# Side-chain choices for a helical minibinder against a NIPSNAP protein

This site on a NIPSNAP domain-containing protein from Sphingomonadaceae posed a mixed chemical problem. Aromatic and methionine side chains lay among charged residues and glycine-rich stretches of exposed backbone, so a binder had to cover greasy surface without stranding polar groups away from water. All structures and outcomes here were computed, with predicted complexes scored at the interface, and none was measured.

Target sequence: MRFPPALILLASLATAPATAQTAAPADGPLKVENYYRVKWGGMGQFLTTYHKQHEALLREMMRQGYISEVTVEMPFTHMGGSTRWDVRTTIVYTHGADGVGAGEAYKAAMSAAKARMFPDKAAFDAEEAKRMAVTEDHWDVVLEPAP

Starting binder, 93 residues: MTKAERKKRVEIIEAELAELEKESQKLEAELYPIHQRIQALENGGDAGSDATQKEIAELKVEIFALFKENKAVLRKLTELYYEEVDIMLENEQ

In silico complex, binder last:
């Protein structure tokens, strides 16, 4: 069981893969796309828990200036096979270190926001577990402009 | 709103979200066999035939209509959650 790197690094249990940390830009903004494959029948539960907890924390980070953009998208048409994804979230971090888990100020701000907005840790974890239960697969892409 | 009014509104939102989740589950149950049929045809030995490609095209029209219907349900769910988030932020005061 793993959580998404953008929120999981700040809100849940597993460490980010080490290789992502060696590519971080020093100071500039960084775009990260988070892809989720959702089990059939699970889209309502996925979006319910995502909006209630995960996105709410990201929007608080936006209010504090750590994040400049958060979007949630679904494919327009049917996707199949091993490349299927059902939800893509896009986060633009103001400072690139935050996007790859290296920003200590961001981590502290997220921890404080989580404690304030979701003081019942067991209830928070149980709700996150519902989203993970309908998540078949998850991966991230850290982006830079094409040449 | 007062704290009591916010709590009551959240309870109404949660009940409405539960119904929308059920509606989406029903639509996804209708989508799944169409998804499976498209995959079987695309991976099968006759995938290049005109008859198979015609059937795939017809199934894609059908699944797109159901996708659109399900997305409308999920959008209503999302709008309710944005309201719930706003209520949660008010509770920090």
């Amino acid at each position: 069981m793993r959580f998404p790197p953008a929120l999981i690094l700040l809100a849940s249990l597993a460490t980010a893969p080490a290789t992502a940390q060696t590519a971080a830009p020093a100071d500039g903004p960084l775009k990260v796309e988070n892809y989720y494959r959702v089990k059939w029948g699970g889209m309502g539960q996925f979006l319910t828990t995502y909006h209630k907890q995960h996105e709410a924390l990201l929007r608080e980070m936006m209010r504090q200036g750590y994040i400049s953009e958060v979007t949630v998208e679904m494919p327009f048409t049917h996707m199949g096979g091993s490349t299927r994804w059902d939800v893509r979230t896009t986060i633009v971090y103001t400072h690139g270190a935050d996007g790859v888990g290296a920003g200590e100020a961001y981590k502290a701000a997220m921890s404080a926001a989580k404690a304030r907005m979701f003081p019942d840790k067991a209830a928070f974890d149980a709700e996150e577990a519902k989203r993970m239960a309908v998540t078949e697969d998850h991966w991230d892409v850290v982006l830079e402009p094409a040449p | 709103m007062t704290k009591a009014e916010r709590k009551k509104r959240v309870e109404i939102i949660e009940a409405e979200l539960a119904e929308l989740e059920k509606e989406s589950q029903k639509l996804e149950a209708e989508l799944y066999p169409i998804h499976q049929r498209i995959q079987a045809l695309e991976n099968g030995g006759d995938a290049g035939s005109d008859a198979t490609q015609k059937e795939i095209a017809e199934l894609k029209v059908e699944i797109f209509a159901l996708f659109k219907e399900n997305k409308a349900v999920l959008r209503k769910l999302t709008e309710l959650y944005y309201e719930e988030v706003d209520i949660m932020l008010e509770n920090e005061q």

Each step made substitutions in the baseline, meaning the best binder so far.

## Step 1: Glu28→Leu and Leu74→Trp

Glu28, on binder helix 1, hydrogen-bonded to the backbone of target Gly41 and Met43. Leu74, on helix 2, nestled against target Met43, Leu47 and Met74. Predicted affinity decreased sharply, and the variant could not be placed reliably. Lost hydrogen bonds or an oversized indole could have been responsible.

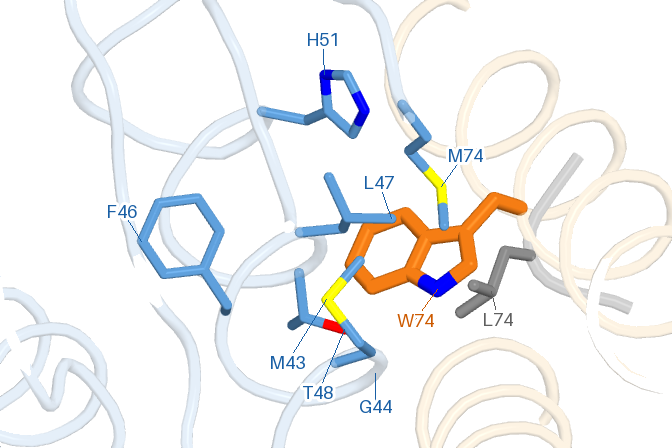
Leu74→Trp laid onto the earlier design's pose, with the old side chain gray, the new one orange and target residues, including Met43, Leu47 and Met74, blue. Each close-up shows one of several predicted models, with close polar atoms joined by dashes; only those that persist from model to model count as bonds in the text.

## Step 2: Glu28→Ile and Leu74→His

The same backbone-binding glutamate became isoleucine, and the leucine on the greasy patch became histidine. This variant was predicted to bind far more weakly, with no dependable pose. Both substitutions plausibly mismatched their surroundings in polarity.

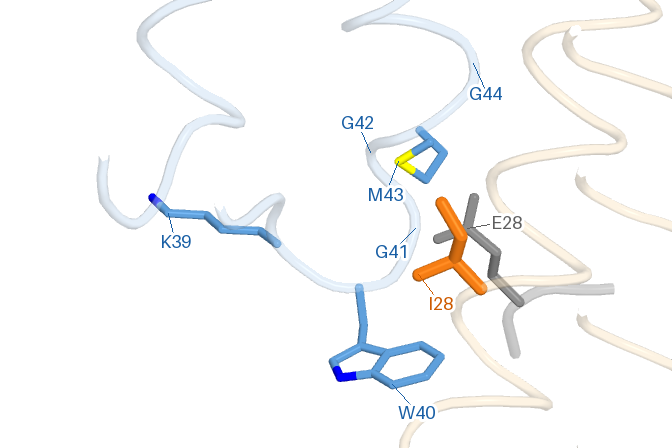
Glu28→Ile laid onto the earlier design's pose, beside target Trp40, Gly41 and Met43.

## Step 3: Lys71→Phe

Lys71, on helix 2, lay against target Met74 and hydrogen-bonded to the backbone of Pro75 and Phe76. With phenylalanine, predicted affinity was lower. The pose was uncertain, but a phenyl ring cannot donate those hydrogen bonds.

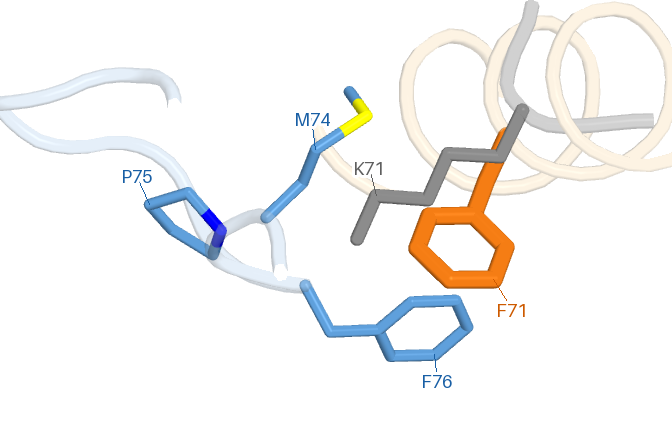
Lys71→Phe with target Met74, Pro75 and Phe76.

## Step 4: His35→Ile and Glu92→Asp

His35, on helix 1, touched target Trp40 and hydrogen-bonded to target His78, while Glu92, at the end of helix 2, formed a salt bridge with target Arg116. The pair was greatly inferior by the score. No trustworthy pose emerged to distinguish the loss of the imidazole from the shortening of the acid.

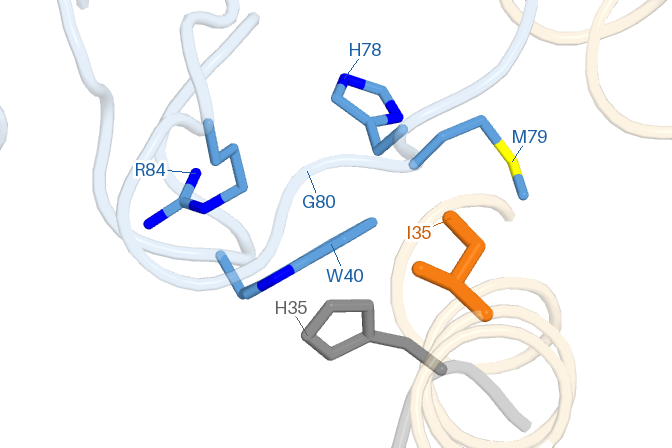
His35→Ile near target Trp40, His78 and Gly80.

## Step 5: Lys71→Asp

Aspartate replaced the lysine that reached the backbone of target Pro75 and Phe76. Predicted affinity decreased, and the binding geometry was unresolved. A short carboxylate would probably be a poor partner for backbone carbonyls.

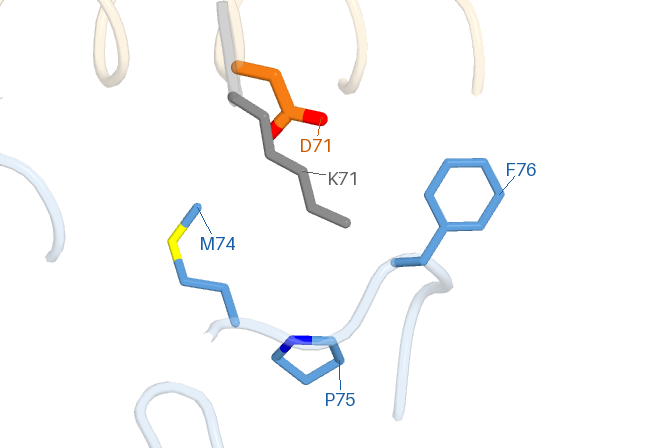
Lys71→Asp beside target Met74, Pro75 and Phe76.

## Step 6: Lys71→Leu

Leucine was tried at the same position, beside target Met74. The variant was predicted to bind much more weakly and had no convincing pose. Aromatic, acidic and aliphatic replacements all lacked lysine's terminal amine, suggesting that its hydrogen bonds mattered.

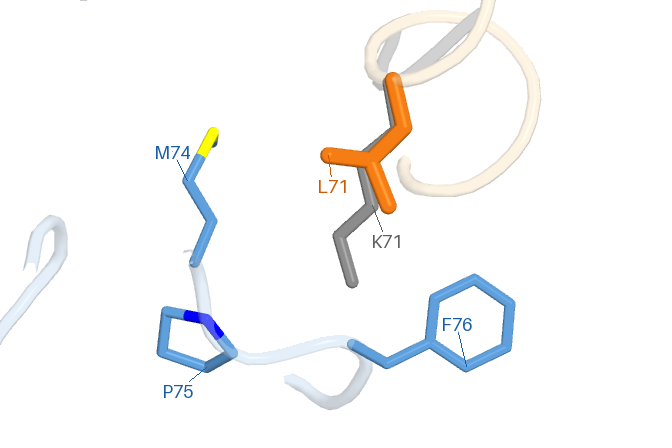
Lys71→Leu facing target Met74, Pro75 and Phe76.

## Step 7: Glu21→Tyr and Thr78→His

Glu21, on helix 1, contacted target Gly44 and Gln45, hydrogen-bonding to the latter's backbone. Thr78, on helix 2, hydrogen-bonded to target His51. Predicted affinity was lower for the pair. The larger rings may have crowded the target helix, though the model was too uncertain to tell.

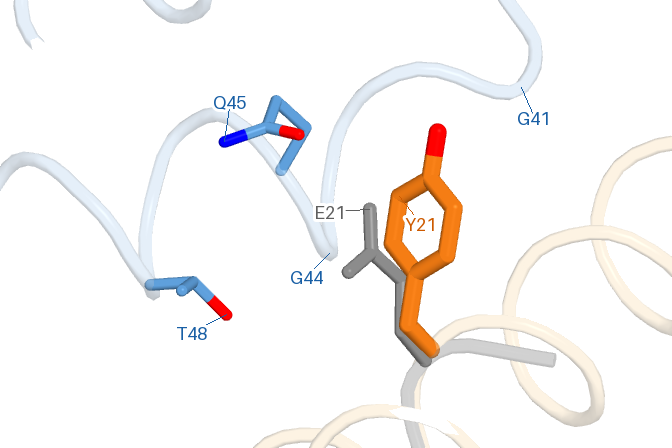
Glu21→Tyr near target Gly44, Gln45 and Thr48.

## Step 8: Phe64→Met and Lys71→Leu

Phe64, on helix 2, rested on target Phe76 and Thr77, along the loop that binder Lys71 held. The variant was far inferior by the score and lacked a reliable pose. Lys71→Leu alone had already been very costly, so this revealed little about methionine.

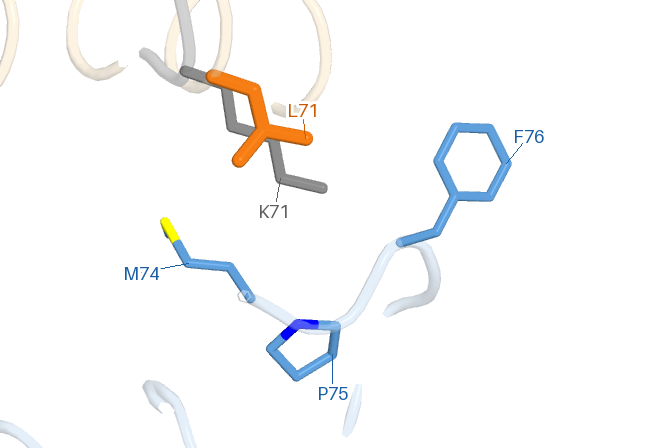
Lys71→Leu alongside target Met74, Pro75 and Phe76.

## Step 9: Glu21→Ile and Phe64→Asn

Glu21 had met target Gly44 and Gln45, and Phe64 had covered target Phe76 and Thr77. Predicted affinity increased greatly, and both substitutions entered the baseline.

Ile21 sat against target Gly44. Asn64 touched target Thr77 and hydrogen-bonded to the backbone of target His78, while binder Phe67 gained contact with target Met74. A compact hydrophobe may have suited the flat glycine surface, and an amide the exposed loop backbone, but neither was tested alone.

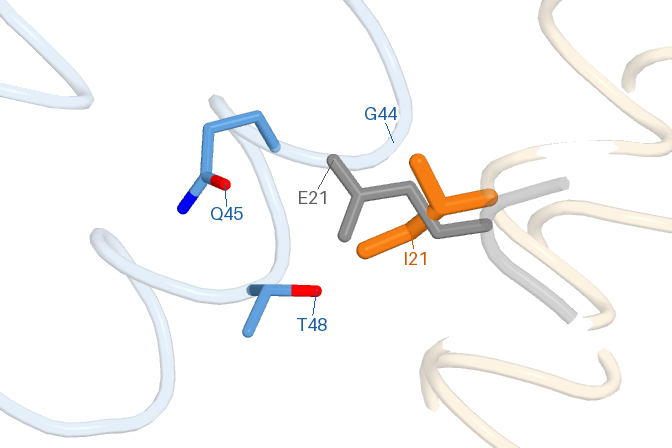
Glu21→Ile with target Gly44, Gln45 and Thr48.

## Step 10: Glu92→Leu

In the new baseline, Glu92 no longer had a consistent target partner. With leucine, the binder was predicted to bind more tightly, and the substitution was kept. Leu92 lay against target Arg116 and Met117, and binder Leu77 picked up target Thr48. An idle charge had apparently given way to useful nonpolar contact.

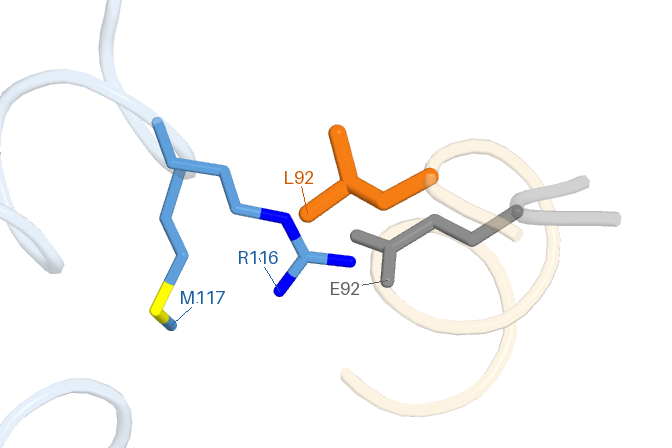
Glu92→Leu beside target Arg116 and Met117.

## Step 11: Glu28→Tyr and Tyr82→Leu

Glu28 still held the backbone of target Gly41 and Met43. Tyr82, on helix 2, touched target His51 and hydrogen-bonded to target Glu55. Predicted affinity was much lower. Tyr28 covered target Trp40, Gly41 and Met43 without hydrogen bonding, and Leu82 only grazed target Glu55 and Arg59. Either loss of polar bonding could have contributed.

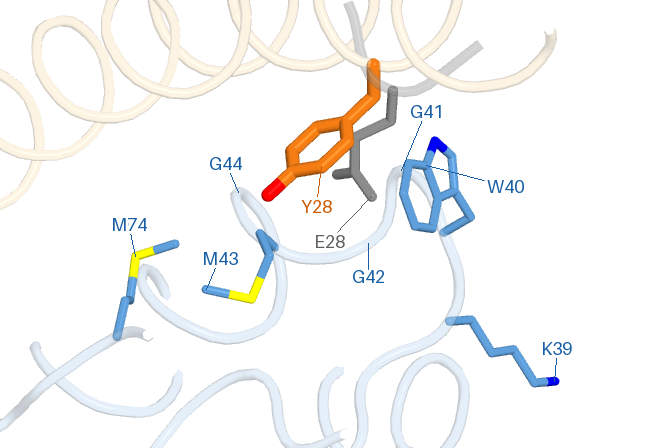
Glu28→Tyr near target Trp40, Gly41 and Met43.

## Step 12: Glu28→Trp

This time the glutamate facing target Gly41 and Met43 was changed alone. Predicted affinity decreased steeply. Trp28 touched both residues and target Trp40 but made no backbone hydrogen bonds, and binder Phe67 and Leu77 lost some packing. Extra surface seemingly could not replace the carboxylate's bonds.

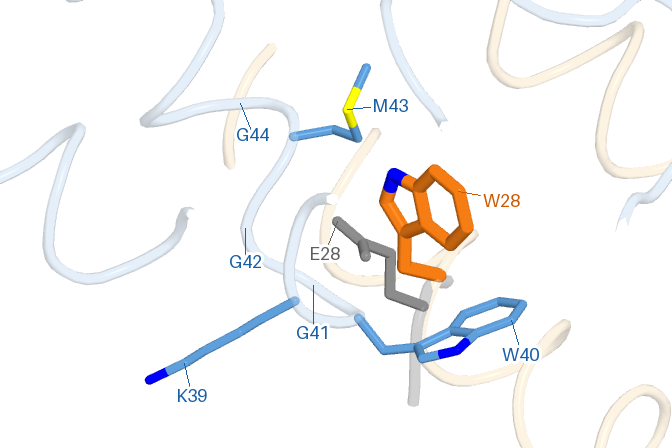
Glu28→Trp with target Trp40, Gly41 and Met43.

## Step 13: Glu28→His and Tyr32→Met

The backbone-binding Glu28 was replaced along with Tyr32, which leaned on target Trp40 one helical turn away. The result was far inferior by the score. Met32 still reached that tryptophan, and His28 hydrogen-bonded to target Gly41 but not Met43. Histidine probably could not bridge the backbone as glutamate did, although Met32 may have shared the cost.

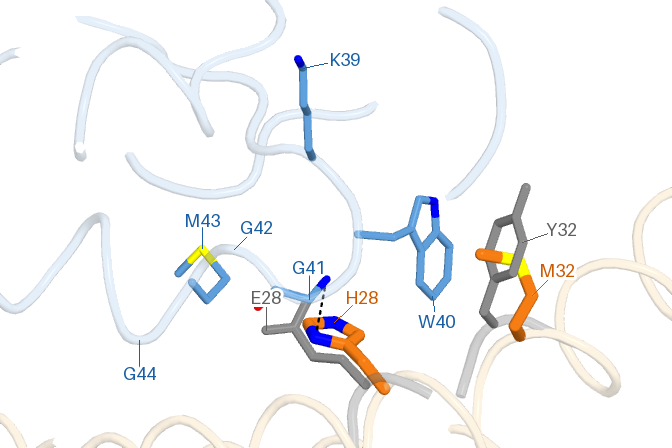
Glu28→His and Tyr32→Met around target Trp40, Gly41 and Met43.

## Step 14: Tyr32→Phe and Leu74→Phe

Tyr32 flanked target Trp40, and Leu74 sat among target Met43, Leu47 and Met74. The variant was predicted to bind more weakly. Both phenylalanines kept those partners, but binder Leu77 lost target Gly44, Leu47 and Thr48. Phe74 may have wedged its neighbor away, though the missing tyrosine hydroxyl could also have mattered.

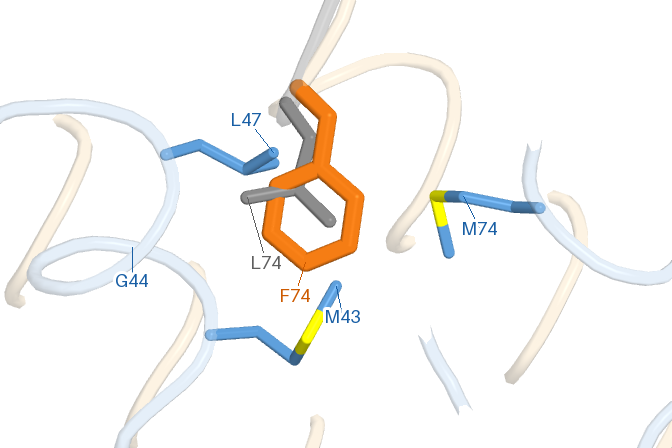
Leu74→Phe among target Met43, Leu47 and Met74.

## Step 15: Leu31→Val and Thr78→His

Leu31, on helix 1, touched target Trp40, and Thr78 hydrogen-bonded to target His51. Predicted affinity was essentially unchanged, so the baseline stayed. Val31 still met the tryptophan, while the binder's new histidine found no stable partner. Contacts were both gained and lost elsewhere, perhaps balancing out.

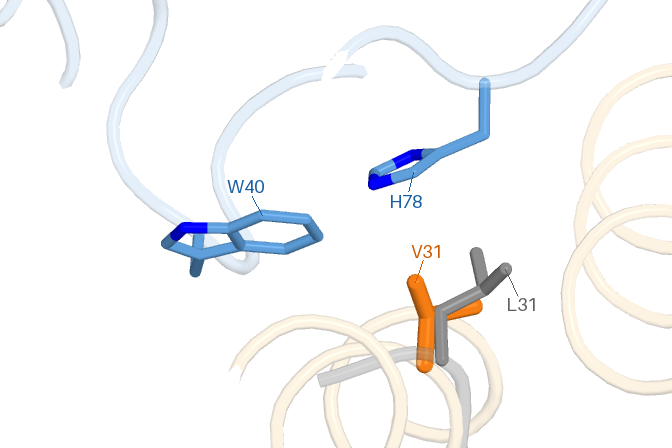
Leu31→Val beside target Trp40 and His78.

## Step 16: Ser24→His and Phe67→Ile

Ser24, on helix 1, merely brushed target Gly44, whereas Phe67, on helix 2, spanned target Met74, Phe76, Thr77 and His78. A large decrease in predicted affinity followed. Ile67 reached only target His78. His24 hydrogen-bonded to the backbone of target Gly44, but binder Ile21 lost that glycine and binder Glu28 lost target Met43. Reduced loop coverage and displaced neighbors were both plausible causes.

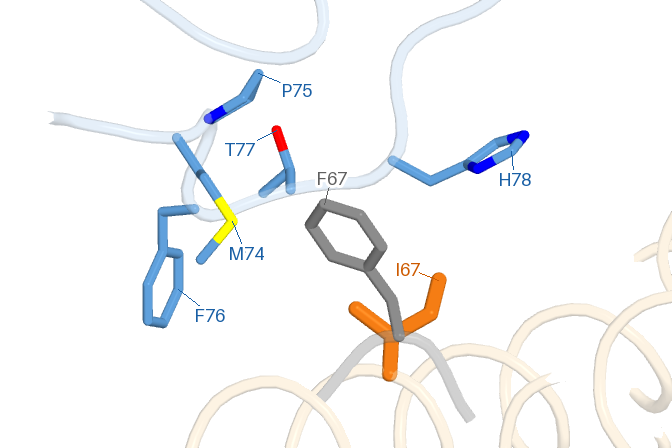
Phe67→Ile along target Met74 through His78.

## Step 17: Asn64→Glu

Asn64 touched target Thr77 and hydrogen-bonded to the backbone of target His78. Glutamate was about equal by the score and was not adopted. It preserved both interactions, suggesting that either an amide or an acid could serve here.

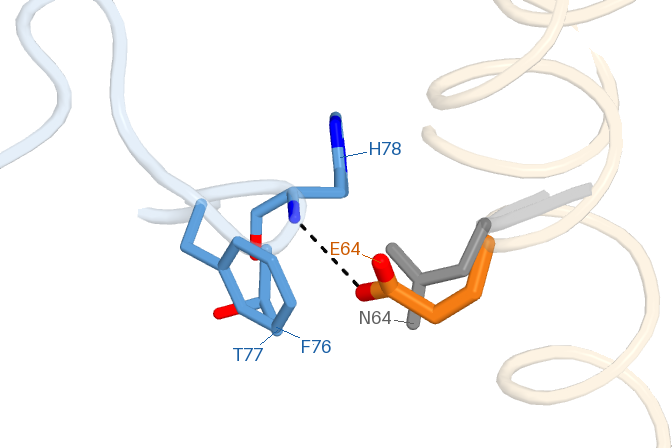
Asn64→Glu with target Phe76, Thr77 and His78.

## Step 18: Leu31→Met and Tyr81→Val

Leu31 lay against target Trp40, and Tyr81, on helix 2, against target Thr48, His51 and Lys52. Predicted affinity was much higher, and the pair joined the baseline.

Both new residues kept the same partners. Binder Met88 gained target Met117, while binder Val85 lost target Ala56. These small shifts did not explain so large a gain. Flexible methionine may have fitted the indole better, or the smaller valine may have let the helices settle together.

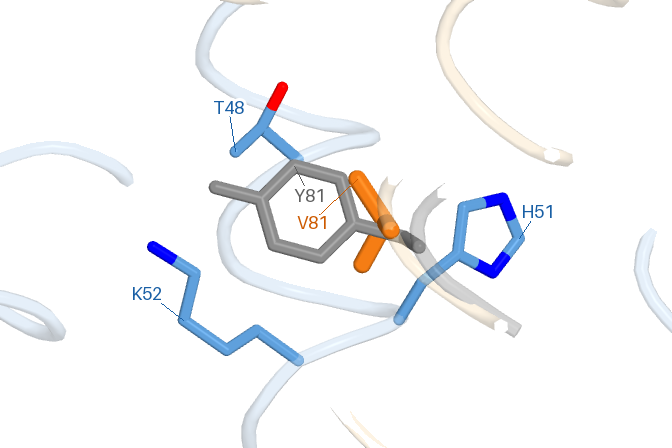
Tyr81→Val facing target Thr48, His51 and Lys52.

## Step 19: Gln39→Glu and Leu89→Phe

Gln39, on helix 1, hydrogen-bonded to the backbone of target Gly81, and Leu89, on helix 2, scarcely reached target Met117. Predicted affinity held roughly level, and neither substitution was retained. Glu39 kept the hydrogen bond and Phe89 settled onto that methionine, but the added packing brought no evident net benefit.

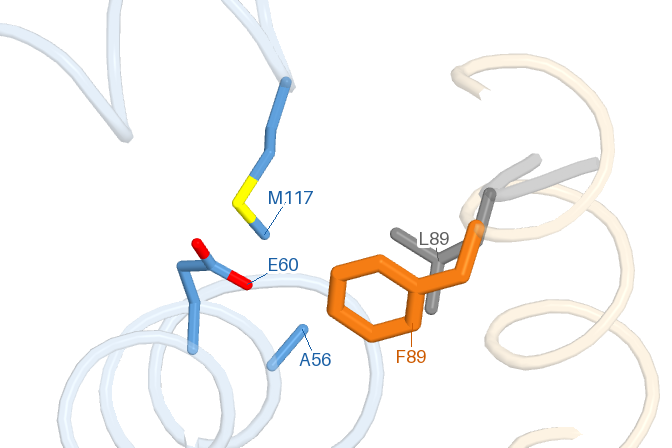
Leu89→Phe near target Ala56, Glu60 and Met117.

## What this target wants from a binder

The best design came from step 18 and carried Glu21→Ile, Leu31→Met, Phe64→Asn, Tyr81→Val and Glu92→Leu. Its interface was modelled with confidence, and it was predicted to bind far more tightly than the start.

Final sequence: MTKAERKKRVEIIEAELAELIKESQKLEAEMYPIHQRIQALENGGDAGSDATQKEIAELKVEINALFKENKAVLRKLTELVYEEVDIMLENLQ

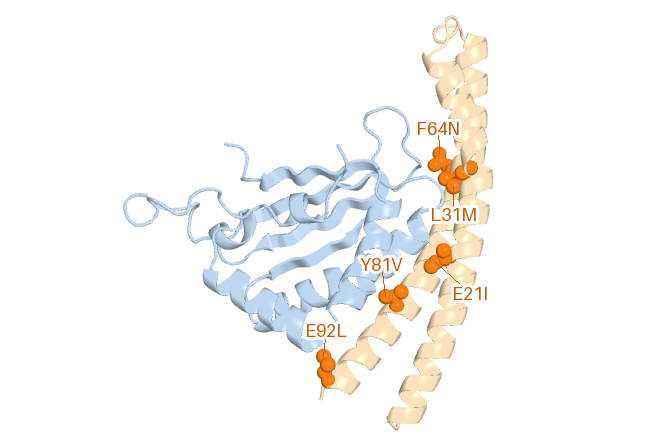
The whole final complex, with the target pale blue, the binder pale orange and side chains that differ from the start as orange spheres.

The predictions favored polar side chains matched to exposed target backbone. The clearest were binder Glu28, against target Gly41 and Met43, and binder Lys71, against target Pro75 and Phe76. Every variant that replaced either fared worse. Binder position 64 accepted asparagine or glutamate against the backbone of target His78.

Around those anchors, the favored packing was mostly modest in bulk: binder Ile21 on target Gly44, binder Leu74 on the methionine-rich patch, binder Val81 on the helix bearing target His51, and binder Leu92 on target Met117. Binder Met31, Tyr32 and His35 surrounded target Trp40, and the ring of binder Phe67 covered the target loop from Met74 to His78. Of these packing positions, only 92 was tested alone.

The predictions argued against trading backbone hydrogen bonds at binder positions 28 and 71 for hydrophobic surface. Less directly, they also disfavored rings at position 74 and the loss of the rings at 35 and 67.